Student: The target is signal peptidase from Moraxellaceae: MKNWTIGLACLMSCAMTHAADIAGIWRTIDDRTGFSKALVEIKKQPDGSYTGTIIKIIPRPNYAPKELCQRCPAPYTDKPILGMTVLWGLKPDPNRSNHYTGAQVLDPLSGKLYKGKAKVNADNRQLSMRGYVGISALGRSQIWVREH

The starting antibody Fv is: VH: QVQLTESGPGLVAPSQSLSITCTVSGFSITNYAFHWVRQPPGKGLEWLVVIIIYDVKQYNSALKSRLSISKDNSKSQVFLKMNSLQTDDTAMYYCARLFPMDYWGQGTTLTVSS VL: DIELTQSPATLSVTPGDSVSLSCRASQSVSDYLHWYQQKSHESPRLLIKYASTLESGIPSRFSGSGSGTDFTLSINSVETEDFGMYFCQQHGEFQFTFGGGTKLEIK

The two are predicted to dock like this:
């Protein structure tokens, strides 16, 4: 009883963050095909940044999914894709609520490394993930959907 | 042998609602996106809506207020509802899957007539 | 909203001719541009995906080119089975738009 009340008070006093908590399990949707590709677990790190780790690869009929990061740069070369952290350094944008910026994103199929930013919707169920090289206008966007 | 089959009422009076079903066979639909696309007689194709998974949906903005889409994975079915029908809603209605749309149903005709 | 403009609206040709169909986007769609064929009383059929990739089972006389705003579907030596409607379609940012179509008809 007492510990819950103390925990709630601490949460209220720390509530200067207006960004939605994006930690959890997200289903990724391929922007090229509309197919659900993977489950990614987003975790908040001690420094307040977020990582994303592939925890499931969704198979497609008539397509054997790649198991290894064969086109990837060091240190990812030939590492298993399942269990790989492919998103890191994502941080709340201090100027815009529900926005996240500053990430690095690895596409384990192409081996390409992107800068990443995201926007979560008001009910915390959809994440617009944008990966880009150079300027954001030349990037790709995906929708990630909270699995739970 | 992927197959999409639309079914609907054929003829509906103005101001009523359309309900049509896309029944899918040959694969599990859980991870697939599905569209509704219509074609008025003698005219081009008009995209209406996509459902990607569960609650992820995108609508033709001009028609959004009249459209509803849902997907029942266990029944292998995708549903379209359109309210407040008018005579210019008369068209062939297709379901199709993915981006780009690699498989299409044969379509179902809707006539809106008093 | 992205608009796709197809030209010409109608193209009358003799079998054996080679033709090109144009699709122009009002803003860049990268390579997220696809081509469909629709014969009379049939459903649309995917021909070309991502501007230039031939869909499996489509004859090699069909090809696509372009990127950004200007796209072309080419048919090398038109066959009698090729007459019908051709539509381009884009899907940038999970928005989907068809062009108005080009009718390919026998002269």
């Amino acid at each position: 009883m007492k510990n819950w009340t103390i925990g709630l008070a601490c949460l209220m006093s720390c509530a200067m963050t207006h960004a939605a908590d994006i930690a959890g399990i997200w289903r990724t949707i391929d922007d090229r095909t509309g197919f659900s590709k993977a489950l990614v677990e987003i975790k908040k790190q001690p420094d307040g940044s977020y990582t994303g780790t592939i925890i499931k690869i969704i198979p497609r009929p008539n397509y054997a999914p790649k198991e290894l990061c064969q086109r990837c740069p060091a240190p990812y070369t030939d590492k298993p894709i399942l269990g790989m952290t492919v998103l890191w350094g994502l941080k709340p944008d201090p100027n815009r609520s529900n926005h996240y910026t500053g990430a690095q994103v690895l596409d384990p199929l192409s081996g390409k490394l992107y800068k990443g930013k995201a926007k979560v919707n008001a009910d915390n169920r959809q994440l617009s993930m944008r990966g880009y090289v150079g300027i954001s206008a030349l990037g790709r966007s995906q929708i990630w959907v909270r699995e739970h | 042998q992927v197959q999409l089959t639309e079914s609907g009422p054929g003829l509906v009076a103005p101001s009523q609602s359309l309900s049509i079903t896309c029944t899918v066979s040959g694969f599990s639909i859980t991870n697939y996106a599905f569209h509704w696309v219509r074609q008025p007689p003698g005219k081009g194709l008009e995209w209406l809506v996509v459902i990607i998974i569960y609650d992820v949906k995108q609508y033709n903005s001009a028609l959004k207020s009249r459209l509803s889409i849902s997907k029942d994975n266990s029944k292998s079915q995708v549903f379209l509802k359109m309210n407040s029908l008018q005579t210019d809603d008369t068209a062939m209605y297709y379901c199709a899957r993915l981006f780009p749309m690699d498989y299409w149903g044969q379509g179902t005709t809707l006539t809106v007539s008093s | 909203d992205i608009e796709l403009t197809q030209s010409p609206a109608t193209l009358s040709v003799t079998p054996g001719d080679s033709v090109s169909l144009s699709c122009r986007a009002s803003q860049s769609v990268s390579d997220y541009l696809h081509w469909y064929q629709q014969k009379s009383h049939e459903s649309p059929r995917l021909l070309i995906k991502y501007a230039s990739t031939l869909e499996s089972g489509i004859p090699s006389r069909f090809s696509g080119s372009g990127s950004g705003t200007d796209f072309t579907l080419s048919i090398n030596s038109v066959e009698t089975e090729d007459f019908g409607m051709y539509f381009c379609q884009q899907h940038g940012e999970f928005q989907f738009t068809f062009g108005g179509g080009t009718k390919l008809e026998i002269k």

Tutor: However plausible they look, all the structures and binding effects here are computed, not measured.

Student: What does VH A33F/VL Y50Q do?

Tutor: I number each chain sequentially, and residues without VH or VL are the target's. VH A33 rests on G34, while VL Y50 lies against R32 and hydrogen-bonds to its backbone. By the model, this mutant is far less likely to bind. It has no reliable pose, so crowding at G34 and a lost hold on R32 are only possible causes.

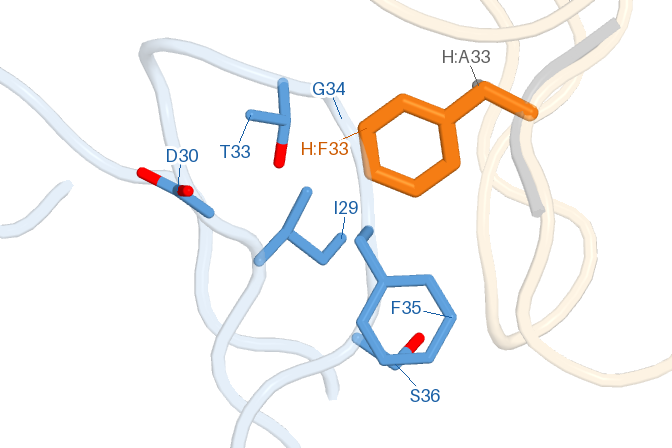
VH A33F near G34, laid onto the earlier pose, with the old side chain gray, the new one orange and target residues blue. These views use one predicted model apiece and draw its polar contacts as dashes; the discussion ignores those that don't recur across predictions.

Student: And VH N31L?

Tutor: The asparagine hydrogen-bonds to R27, pairs backbones with S36, and touches F35 and I58. The predicted chance of binding hardly moves. Leucine only grazes F35, so those contacts seem dispensable.

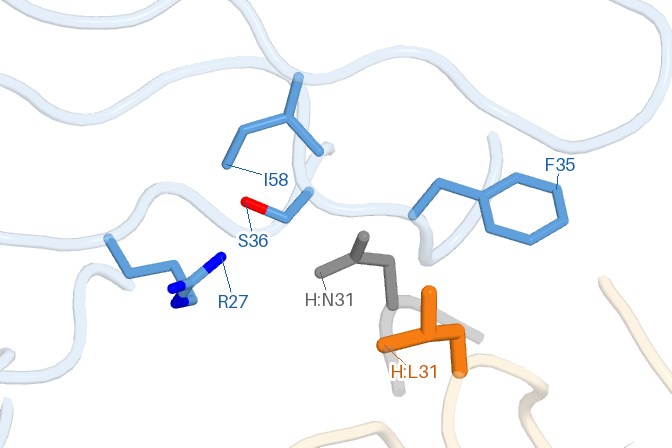
VH N31L beside R27, F35, S36 and I58.

Student: What about VH F34V/VL E93D?

Tutor: VH F34 has no stable target contact. VL E93 forms a salt bridge with R130 and a hydrogen bond with S141. The model finds this mutant more likely to bind, and it becomes the template, the design that further replacements build on. Aspartate keeps both interactions and valine stays clear of the target, so the contacts don't explain the gain.

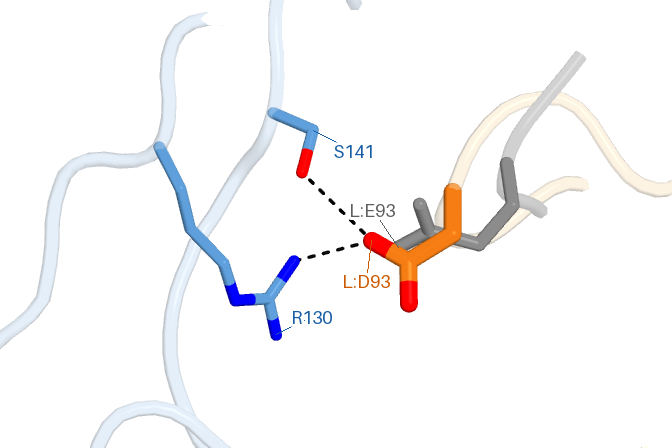
VL E93D with R130 and S141.

Student: How does VH F99L/VL S28D fare?

Tutor: VH F99 lies along R32, T33 and G34, whereas VL S28 just brushes L138. Binding becomes much less likely in the model, and no dependable pose emerges. Leucine may cover that loop less well than a flat ring, though the added charge could also matter.

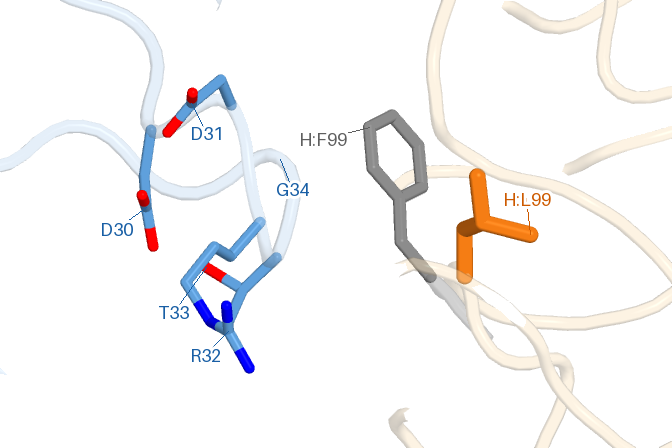
VH F99L, laid onto the earlier pose, beside target residues D30 to G34.

Student: Suppose we make VL Y32V/Y50H/F94L.

Tutor: VL Y32 hydrogen-bonds to D31 and R140 and rests on D31 and R32. VL Y50 holds R32, and VL F94 covers D31, Q142 and I143. The modelled likelihood of binding drops sharply. Histidine still bonds to R32 and leucine touches S141 and I143, but valine makes no lasting contact. VL H91 loses its bond to the R32 backbone, and VL D93 loses both partners. The three larger rings probably brace this region together.

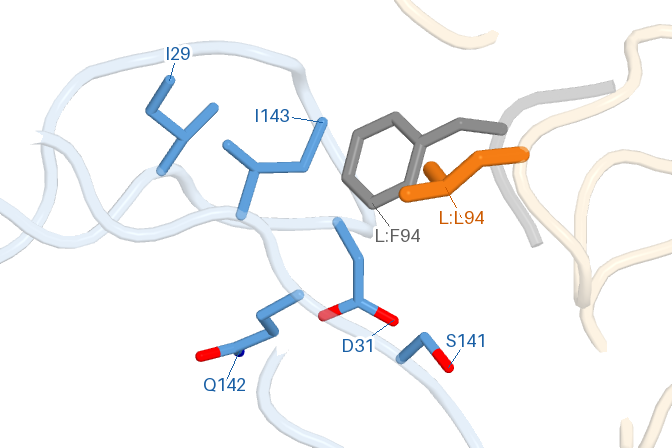
VL F94L among I29, D31, S141, Q142 and I143.

Student: And VH F99D with VL D31E/Y32L?

Tutor: All three original residues meet R32: VH F99 by packing, VL D31 through a salt bridge, and VL Y32 while also bonding to D31 and R140. This mutant is far less likely to bind, by the model, and has no trustworthy pose. Removing two rings and adding a charge near the acidic D30 and D31 could both hurt.

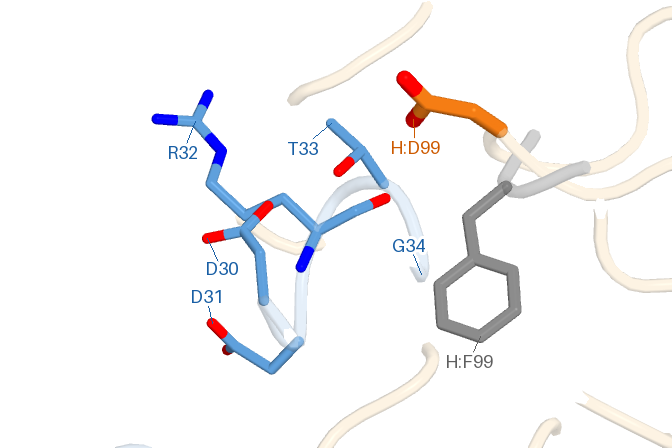
VH F99D beside target residues D30 to G34.

Student: What happens with VH I53V/Y54V/VL Y50R?

Tutor: VH I53 touches I29 and S36. VH Y54 hydrogen-bonds to R27 and E147 and leans on R27 and V145, while VL Y50 holds R32. The prediction makes binding far less likely. VH V53 meets V145 instead, and VH V54 loses contact. VL R50 touches R32 without the backbone bond, and the VL D31 salt bridge disappears. Shorter side chains and an arginine facing an arginine are both plausible costs.

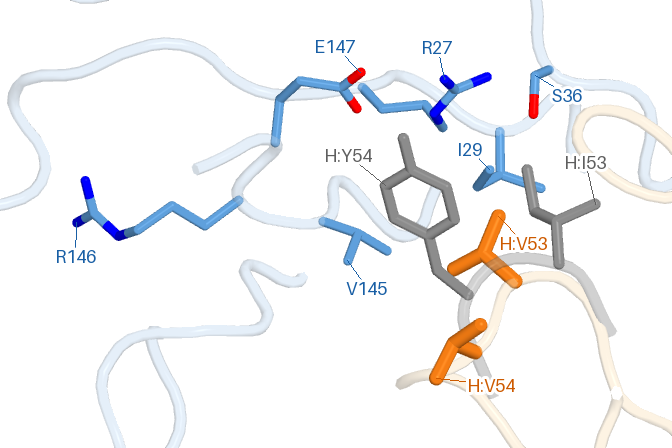
VH I53V/Y54V with R27, I29, S36, V145 and E147.

Student: What about VH L98N alone?

Tutor: The leucine sits against F35. With asparagine there, the model rates binding more likely, and this becomes the template. The new residue only skims T33 and F35, but VH I53 gains contact with F35, and VL F94 with I29. The benefit may be indirect, with neighbours settling closer.

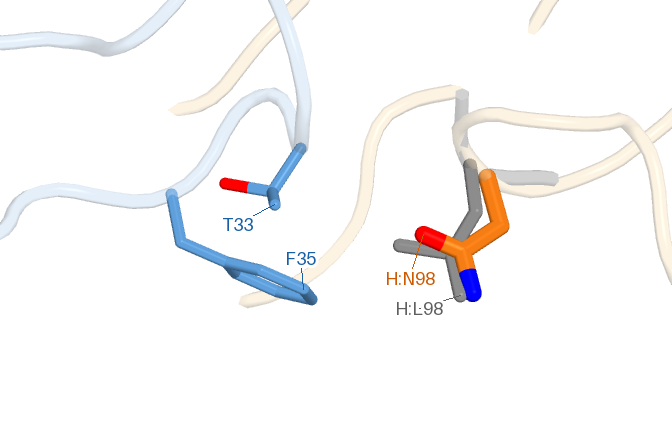
VH L98N near T33 and F35.

Student: And VH I52P with VL S28L/Y50F?

Tutor: In the template, VH I52 touches G34, VL S28 grazes L138, and VL Y50 bonds to the R32 backbone. Predicted binding is much less likely, with no credible pose. Phenylalanine lacks the hydroxyl for that bond, but proline could equally distort the VH loop.

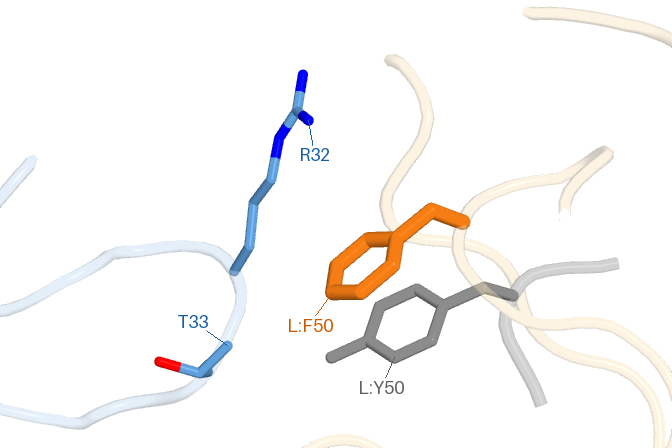
VL Y50F beside R32 and T33.

Student: How about VL S30D/D93M?

Tutor: VL S30 lightly touches R140. VL D93 pairs with R130 and bonds to S141 and, through its backbone, to D31, whose like charge is close by. The mutant is about as likely to bind as the template, by the model. VL D30 makes no stable contact, while methionine keeps the backbone bond and lies on R130 and S141. Packing and relief from repulsion may offset the lost salt bridge.

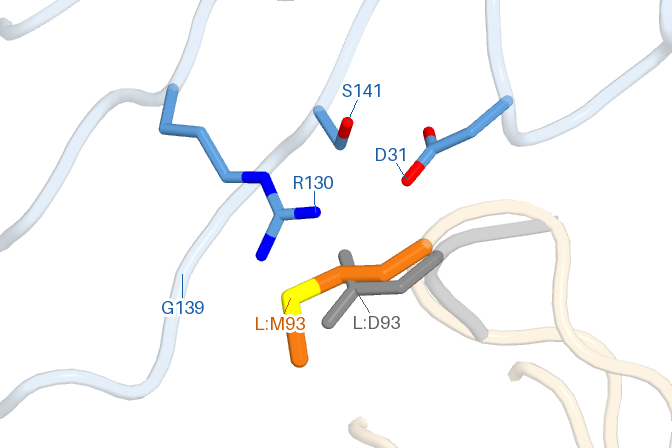
VL D93M with D31, R130 and S141.

Student: What does VH N31D/Q58K/P100W do?

Tutor: VH N31 now only brushes F35, VH Q58 rests on I143, and VH P100 has no persistent contact. This combination is more likely to bind in the model, and all three replacements enter the template. Tryptophan settles on T33 and F35, and VL H91 takes over packing on R32 from VH F99. Aspartate and lysine hardly touch the target. The broad new ring is the likeliest contributor, though no mutant isolates it.

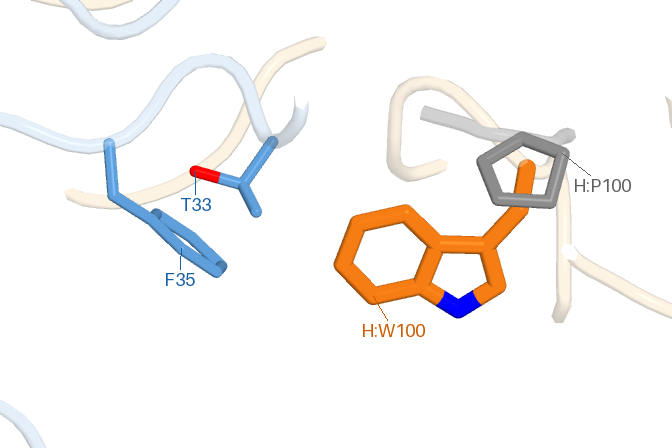
VH P100W with T33 and F35.

Student: And VL D93N?

Tutor: The aspartate forms the salt bridge with R130. The model sees essentially no change in the likelihood of binding. Asparagine barely reaches R130, which suggests, as methionine did, that the charge is optional.

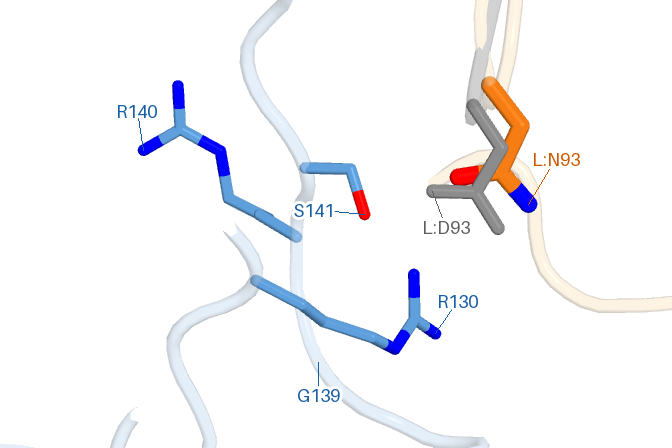
VL D93N near R130 and S141.

Student: What about VH I53F with VL D31E/Y50S?

Tutor: VH I53 touches I29, F35 and S36, while VL D31 and VL Y50 both hold R32. The computed chance of binding falls steeply. Phenylalanine keeps the isoleucine's contacts, but glutamate and serine both let go, and VL Y32 and VL H91 lose their bonds to D31. That points toward the VL replacements, and suggests that charge alone cannot secure the salt bridge.

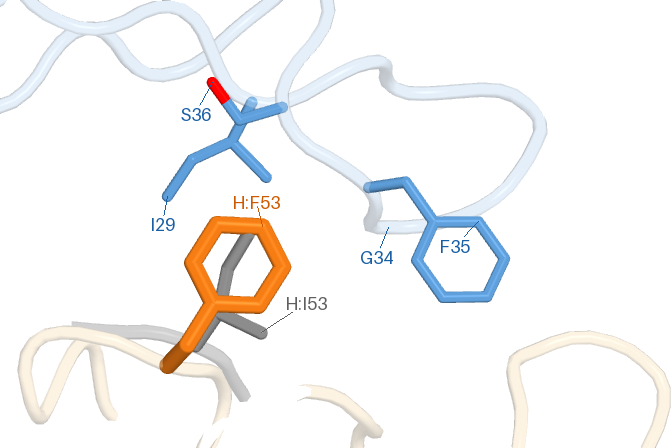
VH I53F against I29, F35 and S36.

Student: And VH F99W by itself?

Tutor: The phenylalanine now covers T33 and G34. Tryptophan leaves the design less likely to bind, by the model. It keeps those contacts and adds bonds to the backbone of D31 and R32, yet VH W100 loses F35 and VL F94 loses I29. The larger ring may push its neighbours out of place.

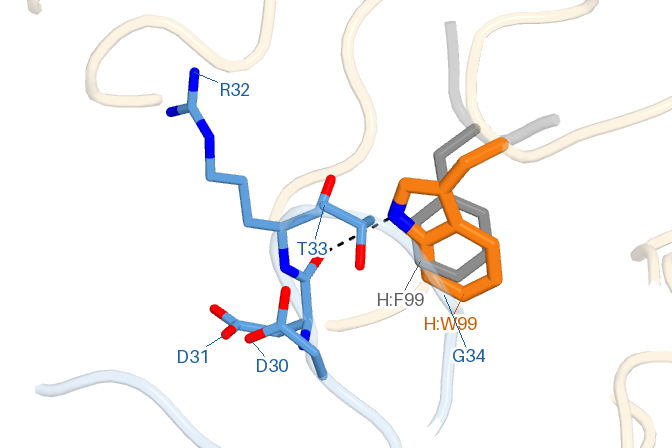
VH F99W beside target residues D30 to G34.

Student: How does VH V56P/F99Q compare?

Tutor: VH V56 touches I29 and I143, and VH F99 covers T33 and G34. The model judges binding less likely. Proline adds Q126 and V145, and glutamine keeps the ring's contacts while bonding to the D31 backbone. VL D93 sits near the like charge of D31 again, but the contacts offer no clear explanation.

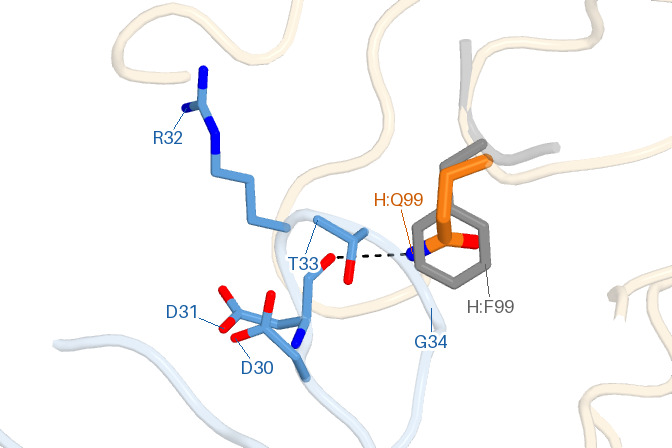
VH F99Q beside target residues D30 to G34.

Student: What about VH Y54F/VL F94W?

Tutor: VH Y54 bonds to R27 and leans on R27 and V145. VL F94 spans I29, D31, Q142 and I143. Binding is predicted to be roughly as likely as before. Phenylalanine gives up the bond but adds I29 and S36. Tryptophan adds D30 and a bond to the S141 backbone, while VL H91 loses its bond to D31. Both sites seem to accept another aromatic ring.

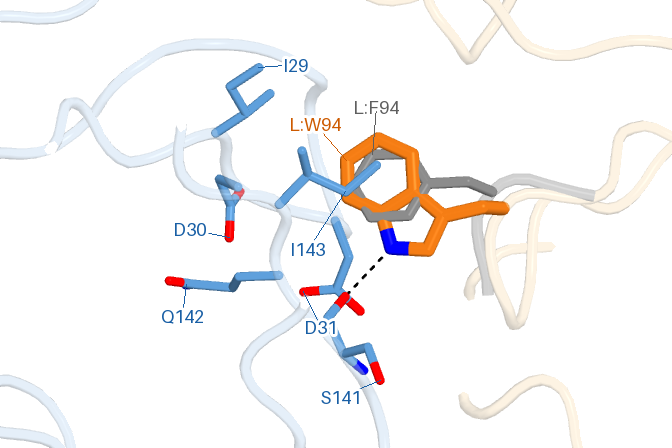
VL F94W among I29, D30, D31, S141, Q142 and I143.

Student: And VH Y32Q with VL D31L/F94D?

Tutor: VH Y32 rests on F35, VL D31 pairs with R32, and VL F94 spans I29, D31, Q142 and I143. By the model, the mutant is much less likely to bind. Glutamine only grazes F35, both VL replacements lose contact, and VL H91 loses its backbone bonds to D31 and R32. Leucine cannot form a salt bridge, and aspartate probably suits neither the isoleucines nor the acidic D31.

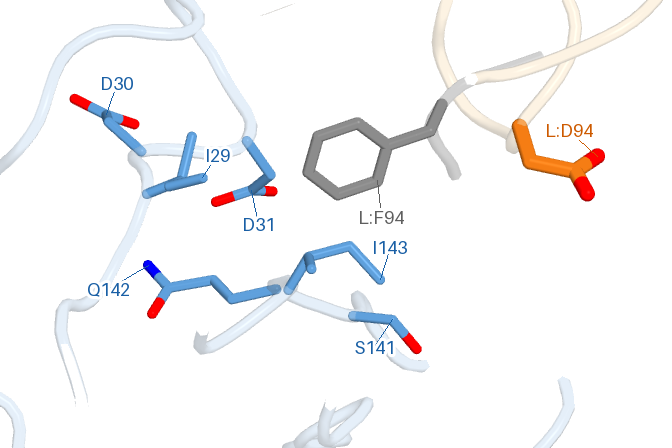
VL F94D among I29, D31, Q142 and I143.

Student: Which design comes out best?

Tutor: The template carrying VH N31D/F34V/Q58K/L98N/P100W and VL E93D. Its interface is confidently modelled, and it is predicted to be far more likely to bind than the start: VH: QVQLTESGPGLVAPSQSLSITCTVSGFSITDYAVHWVRQPPGKGLEWLVVIIIYDVKKYNSALKSRLSISKDNSKSQVFLKMNSLQTDDTAMYYCARNFWMDYWGQGTTLTVSS VL: DIELTQSPATLSVTPGDSVSLSCRASQSVSDYLHWYQQKSHESPRLLIKYASTLESGIPSRFSGSGSGTDFTLSINSVETEDFGMYFCQQHGDFQFTFGGGTKLEIK

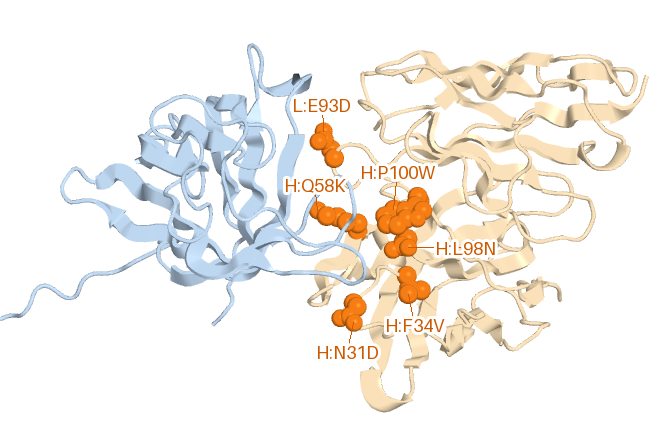
The final complex, with the target pale blue, the binder pale orange and side chains that differ from the start as orange spheres.

Student: So what does this target want from a binder?

Tutor: The predictions favor a close grip on its D31 to F35 loop. VL Y32, VL Y50 and VL H91 supply rings and hydrogen bonds around D31 and R32, and VL D31 pairs with R32. On T33, G34 and F35, they favor phenylalanine at VH 99, flanked by asparagine at VH 98 and tryptophan at VH 100, with VH Y32 also on F35.

The strand surface of I29, I143 and V145 appears to suit hydrophobic residues at VH 52, 53 and 56, and aromatic rings at VH 54 and VL 94. VH 31 and VL 93 are more tolerant.

The predictions argue against replacing VH F99, disturbing the VL residues around R32, or putting an acid at VL 94, although most of that evidence comes from combined replacements. Extra hydrogen bonds are not expected to help if they cost the neighbouring packing.